# Fitting an antibody to a helix-turn-helix surface

How can antibody loops cover a patch of oily side chains when charged ones lie all around it? This site, on a helix-turn-helix domain-containing protein from Actinomycetota, mixes leucine, isoleucine and aromatic residues with glutamate, lysine and arginine. A binder must shield the nonpolar surface without leaving polar groups stranded away from water.

Target sequence: MDEKVAKTPRPHMLDVDEVAELLRIKKGSAYEVIRKINAEQEARGRVVIRGRVRSDVFDALYFPEVD

Starting antibody Fv: VH: QVQLVQSGAEVKKPGSSVKVSCKASGGTFGNAAVGWVRQAPGQGLEWVGSVVVSVDFTNYARKFQGRVTITADKSSNIAYMELTSLRFEDTAVYYCARADPRVRKNPFTPAGAILDVWGQGTTVTVSS VL: QSALTQPPSASGSPGQSVTISCTGTYNDNGVDIDFSWYQQHAGKVPKLMIFENSERHSGVPDRFSGSKSGNTASLTVSGLQAEDEADYYCSSYDIVKITVVFGGGTKLTVL

In silico complex, binder last:
Amino acid sequence: MDEKVAKTPRPHMLDVDEVAELLRIKKGSAYEVIRKINAEQEARGRVVIRGRVRSDVFDALYFPEVD
Amino acid sequence: QVQLVQSGAEVKKPGSSVKVSCKASGGTFGNAAVGWVRQAPGQGLEWVGSVVVSVDFTNYARKFQGRVTITADKSSNIAYMELTSLRFEDTAVYYCARADPRVRKNPFTPAGAILDVWGQGTTVTVSS
Amino acid sequence: QSALTQPPSASGSPGQSVTISCTGTYNDNGVDIDFSWYQQHAGKVPKLMIFENSERHSGVPDRFSGSKSGNTASLTVSGLQAEDEADYYCSSYDIVKITVVFGGGTKLTVL
């Protein structure tokens, strides 16, 4: 679910189909999840991509590391 | 054993602000979320909001949207809750609580869902 | 916003079993609702007892058990003891709205 730290130049982004599959929810609810996360991120002055969510933020909320 | 130690009691006037601190002692917040829960005298528990410390993601109960700010500093292991435009109805004990993902047994249990360690509470009294 | 409905009170005599219910609202997004239970003695801080419907938190006696059927969670306290007199709160998490909600609490009296 989470990746080991890699020297990746850009964060991986999840789309609605990936979110729906990962959370086992309907596509409409997956759009709501993405919208909710991105509204919080945008309120903090972060750039968001409509219809997509950063995987690092998503994973911290739903699949946090347990090291 | 991690303990959460909160700042001391506060007496505030209506319209002012209060900022309560919550420090992890004997450990760190790590990848945990910190939730804030209040309890008015003789009343039940009411969730105020939370922060997922690793990514500084916050969410607030609708009732508090616009008046509350929750922050966390992972390096100092201190979380804060600030409540502005205080009203008499905000008189309560404010608890911080840790939601440690290591507690969960279901991989689909999200951060913030299980509040396993609680602070001692901070009494906030709003009076004129 | 979301409501979890608990009876305001419950009671039992020492040695008996008592069950406290907690009923939430179904949602259409296909996600099972998991419940937690917290105990709060008068003047004390809340303590996690049960999480994920039936998982007992570390140090909680096995006479405390939890279950879920549909949208109703149950906390059962068997072999009731005087020290079990406390307020009990259920809680759930909305995976879509990313919020937590508590029930109104149940005051358990040991007769």

Antibody residues are labelled heavy or light and numbered sequentially along each chain. All structures and binding changes here are computed predictions, not measurements. Each mutant is built on and compared with the reference, the best design so far.

## 1. Light Val96Ile

Light Val96, in CDR-L3, rests against target Glu32 and Val33. I'm tempted to drop Val96Ile from the panel. Would that mean missing a better predicted binder?

Result: Yes, keep it; predicted binding improves, and this mutant becomes the reference. Isoleucine holds both contacts and reaches target Ser29, so its extra carbon probably covers more of the helix. Elsewhere, heavy Ala111 meets target Pro64, while light Ile95 stops packing against target Tyr62.

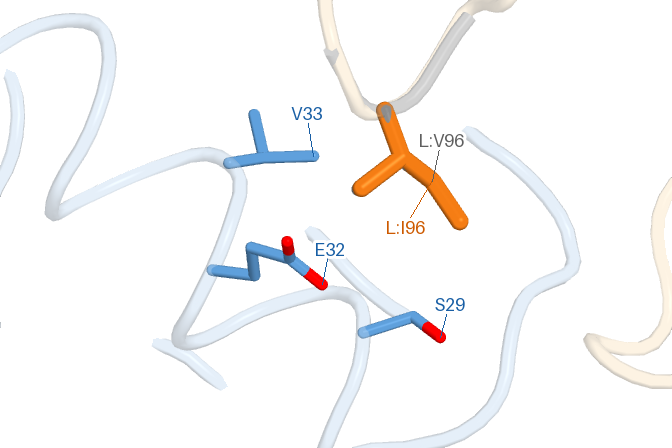
Light Val96Ile beside target Ser29, Glu32 and Val33, with the old side chain gray, the new one orange and the target's residues blue. Here and below, any dashes link polar atoms that lie close in one sampled model; the text counts only contacts that most of the models share.

## 2. Heavy Asp56Gly/light Asn29Asp

Heavy Asp56, in CDR-H2, holds target Arg44 through a salt bridge, packing and a backbone hydrogen bond. Light Asn29, in CDR-L1, grazes target Ile25, Lys26 and Ser29. Would this pair be considered affinity-maturing?

Result: Yes, predicted affinity matures, and both mutations enter the reference. Gly56 keeps only the backbone bond to Arg44, but heavy Val55 adds its own. Asp29 packs against Ile25 and Lys26 and hydrogen-bonds to Ser29 and the Lys26 backbone. Glycine may let its loop settle closer, though this mutant cannot separate the two effects.

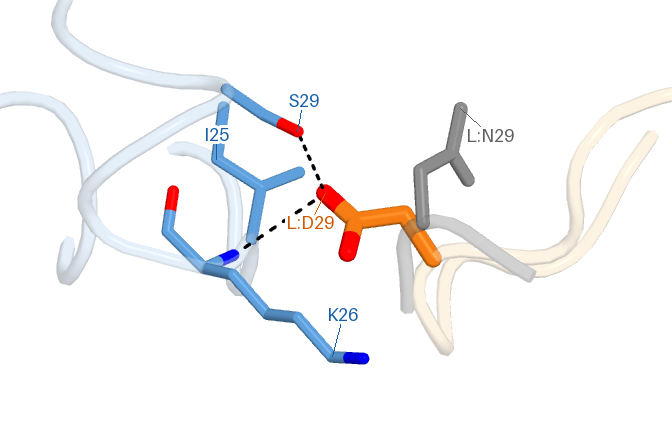
Light Asn29Asp with target Ile25, Lys26 and Ser29.

## 3. Heavy Phe57Arg

Heavy Phe57, in CDR-H2, lies against target Ile37, Glu40 and Leu61. Claim: Phe57Arg and the reference are predicted to bind about equally. True or false?

Result: False; the mutant is predicted to bind far worse and is discarded. It cannot be placed reliably on the target, so its contacts are unknown. Arginine might seem a partner for Glu40, but the aromatic ring probably suits the nonpolar surface of Ile37 and Leu61 much better.

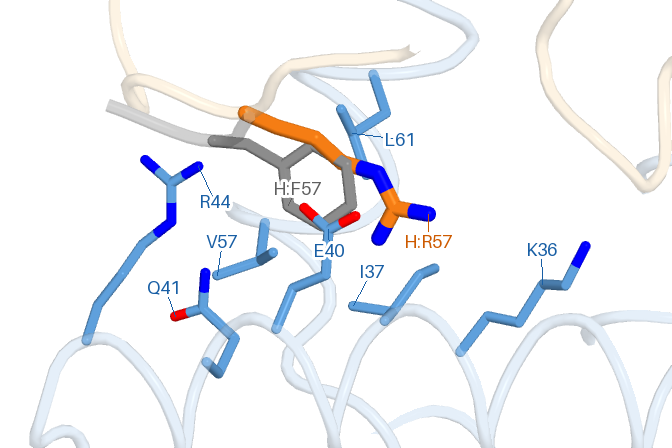
Heavy Phe57Arg amid target Lys36, Ile37, Glu40, Gln41, Arg44, Val57 and Leu61.

## 4. Heavy Val52Phe

Heavy Val52, also in CDR-H2, touches target Ala60 and Leu61. Briefly: Val52Phe and binding?

Result: It improves predicted binding and joins the reference. Phe52 packs against Leu61 alone. Heavy Arg104 loses its hydrogen bond to the target Pro64 backbone, and heavy Pro110 and light Ile98 leave target Tyr62. These losses do not explain a gain; perhaps the broad ring covers Leu61 more fully.

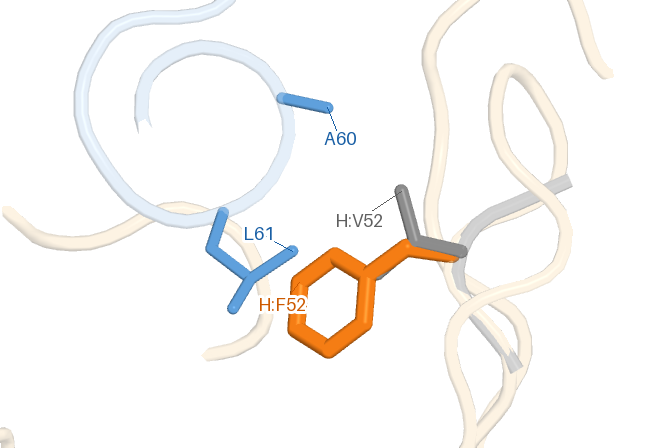
Heavy Val52Phe next to target Ala60 and Leu61.

## 5. Heavy Asn31His/light Ile95Phe

Heavy Asn31, in CDR-H1, hydrogen-bonds to the backbone of target Glu65. Light Ile95, in CDR-L3, bonds through its own backbone to target Tyr62. Would dropping this pair mean missing a better binder?

Result: No, predicted binding is about the same, so the reference stays. Both bonds survive. His31 also leans on Glu65, and Phe95 on target Leu23, Ile25 and Tyr62. Light Asp29 bonds to the target Lys26 backbone, while heavy Arg104 leaves target Pro64. The added contacts bring no evident net benefit.

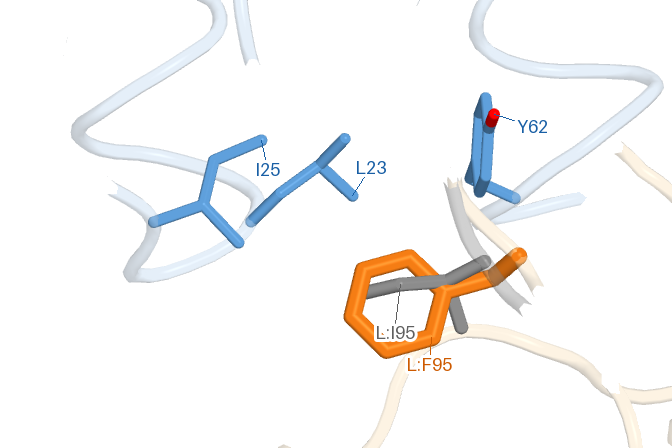
Light Ile95Phe with target Leu23, Ile25 and Tyr62.

## 6. Light Ile95Phe

Light Ile95, with its backbone bond to target Tyr62, now changes by itself. Does Ile95Phe count as affinity-maturing?

Result: No, computed affinity stays flat, and isoleucine remains. The ring again meets target Leu23, Ile25 and Tyr62. The backbone bond, which either residue can supply, may matter more here than side-chain size.

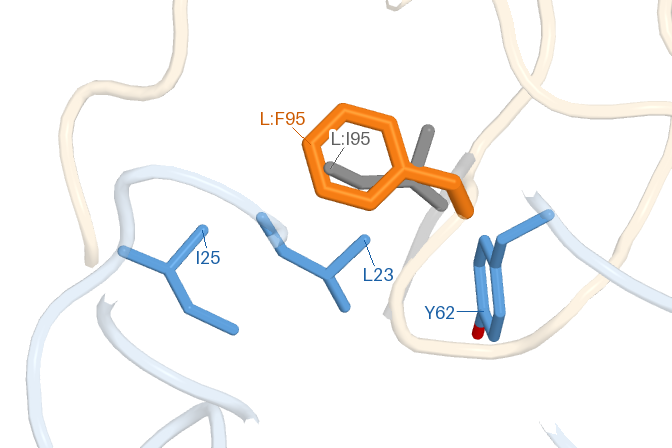
Light Ile95Phe near target Leu23, Ile25 and Tyr62.

## 7. Heavy Asn31His

Heavy Asn31, bonded to the target Glu65 backbone, also changes alone. Claim: Asn31His and the reference are expected to bind about equally. True or false?

Result: True, they are predicted to be about equal, and asparagine remains. His31 packs against Glu65 without the hydrogen bond, and light Asp29 settles against target Ile25. Either the packing compensates or that bond contributes little.

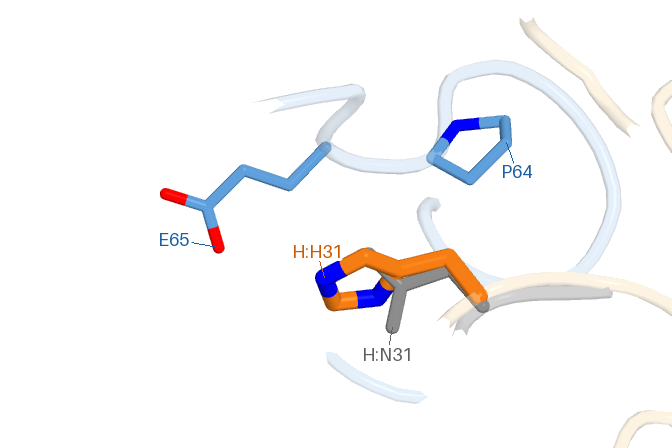
Heavy Asn31His beside target Pro64 and Glu65.

## 8. Heavy Phe52Val/light His57Leu

Heavy Phe52 sits on target Leu61, whereas light His57, in CDR-L2, has no lasting contact with the target. Briefly: this pair and binding?

Result: It impairs predicted binding and is set aside. Val52 touches target Ala60 and Leu61, and light Leu57 makes no stable contact. Heavy Arg104 and light Asp29 regain bonds to the target backbone. Losing the ring is the likelier cause, since this reverses mutant 4, although an indirect effect of Leu57 is possible.

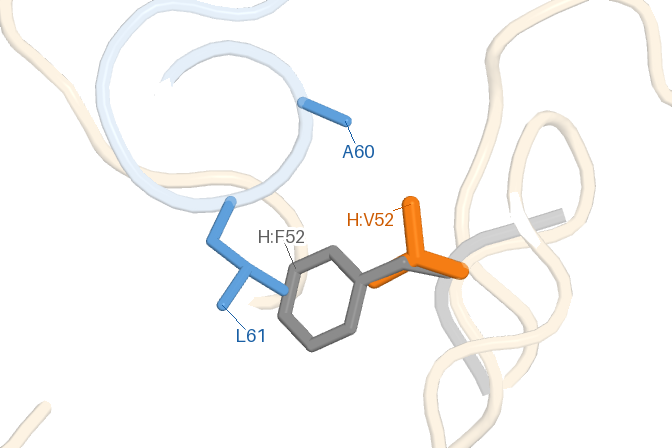
Heavy Phe52Val with target Ala60 and Leu61.

## 9. Light Asp29Ile/Val31Gly

In the current reference, light Asp29 only brushes target Ile25, Lys26 and Ser29, while light Val31 packs against Ile25. If I drop this CDR-L1 pair, do I miss a better binder?

Result: No, it is predicted to bind about the same and is not kept. Ile29 skims Ile25 and Lys26, and Gly31 just reaches target Arg24. Losing both a charge and a packing side chain so cheaply suggests that these positions carry little load.

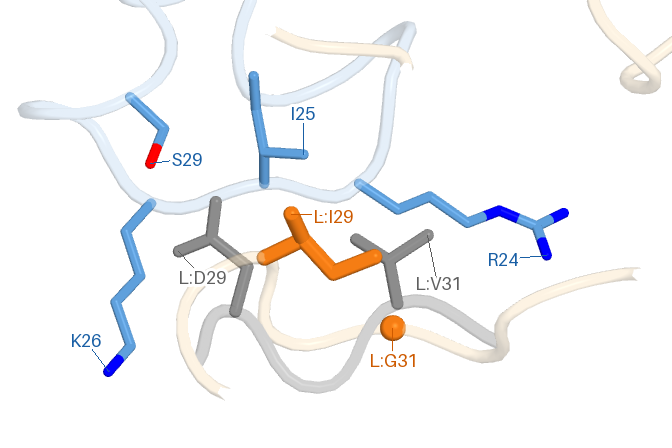
Light Asp29Ile/Val31Gly with target Arg24, Ile25, Lys26 and Ser29.

## 10. Light Asp28Val

Light Asp28, in the same loop, makes glancing contact with target Lys26. Would Asp28Val be considered affinity-maturing?

Result: No, modelled affinity holds level, and aspartate stays. Val28 has no consistent target contact. Any attraction between the aspartate and lysine is probably weak and screened by water.

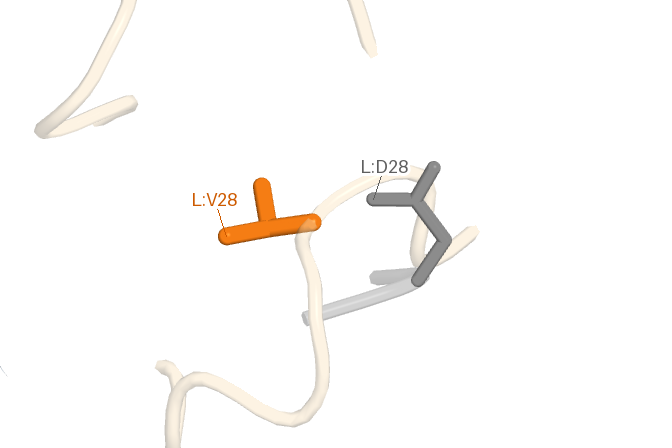
Light Asp28Val, with no target residue close enough to be drawn.

## 11. Heavy Phe52Thr

Heavy Phe52 covers target Leu61. Claim: Phe52Thr and the reference are predicted to bind about equally. True or false?

Result: False; predicted binding is worse, so phenylalanine stays. Thr52 touches target Ala60 and Leu61, and heavy Pro110 and light Ile98 return to target Tyr62. Threonine resembles valine in shape, and both trail phenylalanine despite touching more residues. A large nonpolar face seems to be what counts.

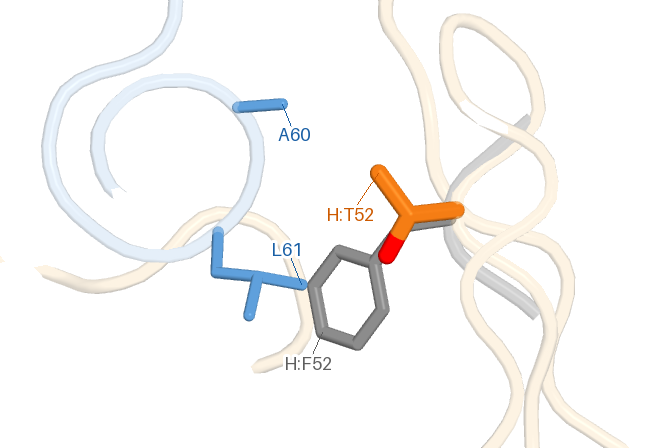
Heavy Phe52Thr beside target Ala60 and Leu61.

## 12. Light Asp29Asn

Light Asp29 lightly touches target Ile25, Lys26 and Ser29. Briefly: restoring the starting asparagine, and binding?

Result: No appreciable effect is predicted, and the reference keeps aspartate. Asn29 grazes Lys26 and Ser29. The charge appears dispensable, which points to heavy Asp56Gly as the likelier source of mutant 2's gain, although heavy position 52 has changed since then.

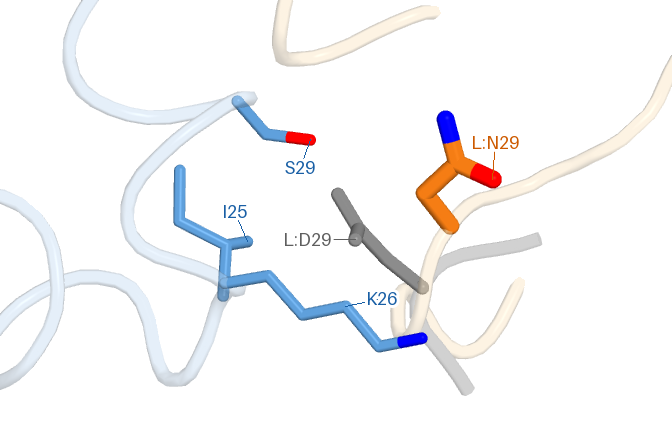
Light Asp29Asn with target Ile25, Lys26 and Ser29.

## 13. Heavy Phe108Leu/light Val31Ile

Heavy Phe108, in CDR-H3, rests on target Arg24 and Phe63, and light Val31 on target Ile25. I'm tempted to skip this pair. Would I miss a better binder?

Result: No, computed binding is about the same, and neither mutation is kept. Leu108 and Ile31 retain the same partners. Nonpolar contact of somewhat different shape apparently suffices, with no clear need for a ring against Phe63.

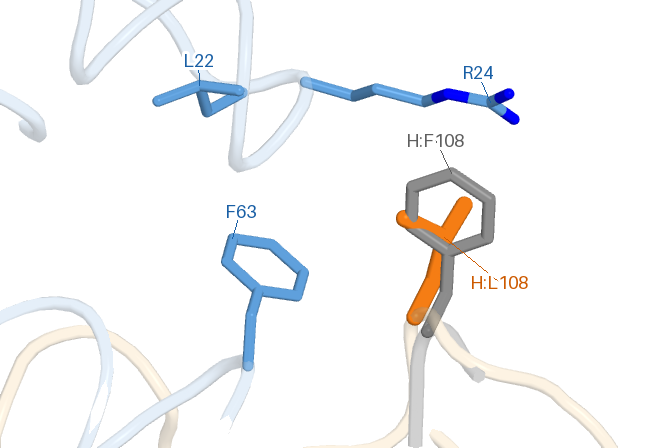
Heavy Phe108Leu near target Leu22, Arg24 and Phe63.

## 14. Heavy Ala111Met/light Asp29His

Heavy Ala111, in CDR-H3, packs against target Leu61 and Pro64 and forms a backbone-to-backbone hydrogen bond with Leu61. Light Asp29 skims target Ile25, Lys26 and Ser29. Is this pair affinity-maturing?

Result: No, predicted affinity stays flat, and the reference stands. Met111 shifts the backbone bond to target Tyr62 and packs against Tyr62 and Pro64, while His29 bonds to Ser29. Heavy Pro110 gains target Leu23, Tyr62 and Phe63, but heavy Arg104 loses Pro64 and heavy Phe108 loses Phe63. CDR-H3 seems to accommodate methionine by trading contacts.

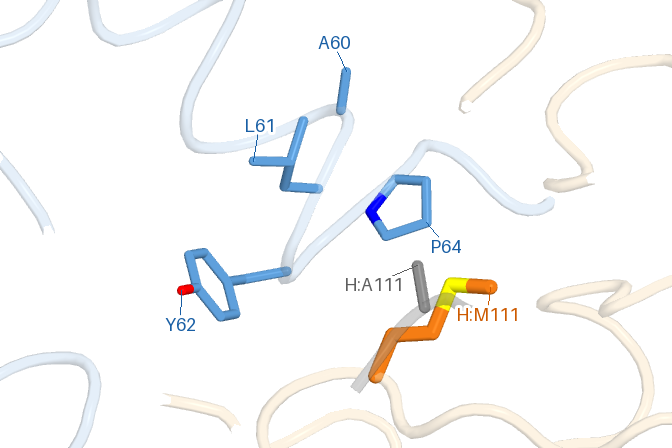
Heavy Ala111Met with target Ala60, Leu61, Tyr62 and Pro64.

## 15. Heavy Phe57Leu/Pro107Thr

Heavy Phe57 spans target Ile37, Glu40 and Leu61, while heavy Pro107, in CDR-H3, brushes target Tyr62 and Phe63. Claim: this mutant and the reference are expected to bind about equally. True or false?

Result: False; it is predicted to bind far worse and is discarded. Leu57 keeps Glu40 and Leu61 but misses Ile37, and Thr107 only grazes Phe63. Light Ile98 gains Tyr62, but heavy Ala111 loses its bond to Leu61 and heavy Arg104 leaves target Pro64. Together with mutant 3, this suggests that position 57 needs the ring's reach, though replacing the rigid proline may contribute.

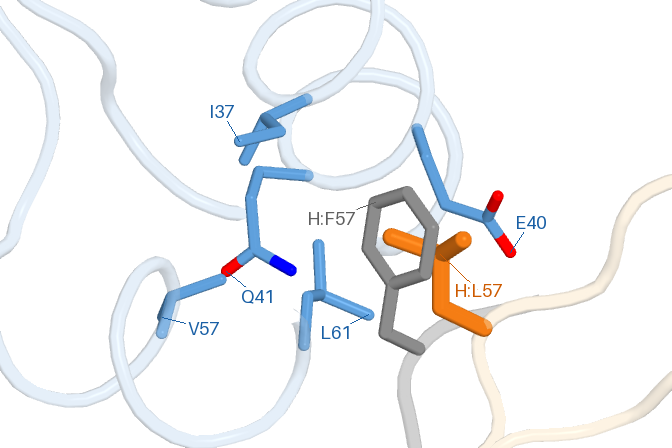
Heavy Phe57Leu among target Ile37, Glu40, Gln41, Val57 and Leu61.

## 16. Heavy Pro107Phe/light Asp29Ser

Heavy Pro107 skims target Tyr62 and Phe63, and light Asp29 skims target Ile25, Lys26 and Ser29. Briefly: this pair and binding?

Result: Predicted binding is essentially unchanged, and the pair is not kept. Phe107 packs against Phe63, light Ser29 just touches target Ser29, and heavy Arg104 leaves target Pro64. Proline thus seems replaceable, making Phe57Leu the stronger suspect in mutant 15.

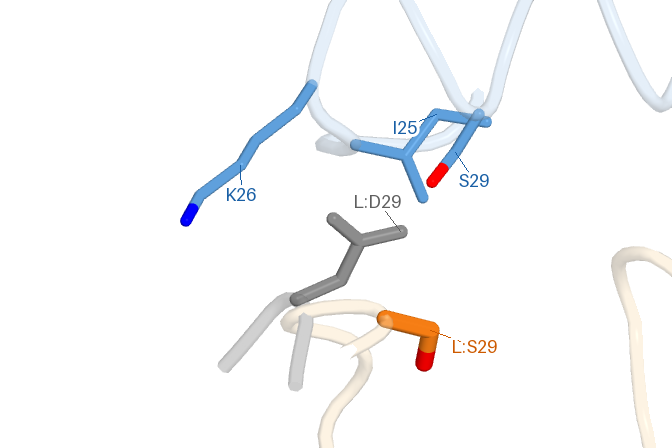
Light Asp29Ser with target Ile25, Lys26 and Ser29.

## Which design is best overall?

Mutant 4, carrying heavy Val52Phe/Asp56Gly and light Asn29Asp/Val96Ile, has a confidently modelled interface and is predicted to bind far better than the starting antibody.

Final sequence: VH: QVQLVQSGAEVKKPGSSVKVSCKASGGTFGNAAVGWVRQAPGQGLEWVGSVFVSVGFTNYARKFQGRVTITADKSSNIAYMELTSLRFEDTAVYYCARADPRVRKNPFTPAGAILDVWGQGTTVTVSS VL: QSALTQPPSASGSPGQSVTISCTGTYNDDGVDIDFSWYQQHAGKVPKLMIFENSERHSGVPDRFSGSKSGNTASLTVSGLQAEDEADYYCSSYDIIKITVVFGGGTKLTVL

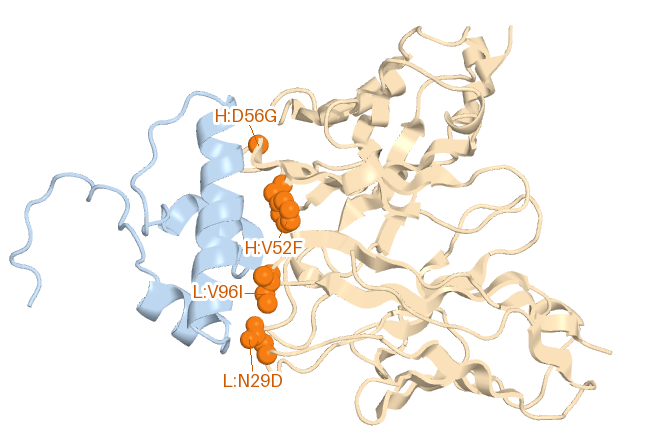
The whole final complex, with the target pale blue, the antibody pale orange and side chains that differ from the start as orange spheres.

## What does this target want from a binder?

The predictions favor aromatic side chains around target Leu61: heavy Phe52 against it, and heavy Phe57 spanning it, Ile37 and Glu40. They also favor isoleucine over valine at light 96, along the helix bearing target Ser29, Glu32 and Val33.

Hydrogen bonds surround this core. Heavy Val55 and Gly56 meet target Arg44 through their backbones, with no need for the original salt bridge. Heavy Thr58 and Asn59 bond to target Glu40 and Lys36, respectively, and the backbones of heavy Ala111 and light Ile95 to target Leu61 and Tyr62. CDR-H3 also covers target Phe63, Pro64 and Val66, although heavy Pro101, Arg102 and Arg104 are untested, as are heavy 55, 58 and 59.

Light 28, 29, 31 and 95 and heavy 31, 107, 108 and 111 appear tolerant, though several change only in pairs. The predictions argue against valine or threonine at heavy 52, against arginine and probably leucine at heavy 57, and against assuming that more contacts mean tighter binding.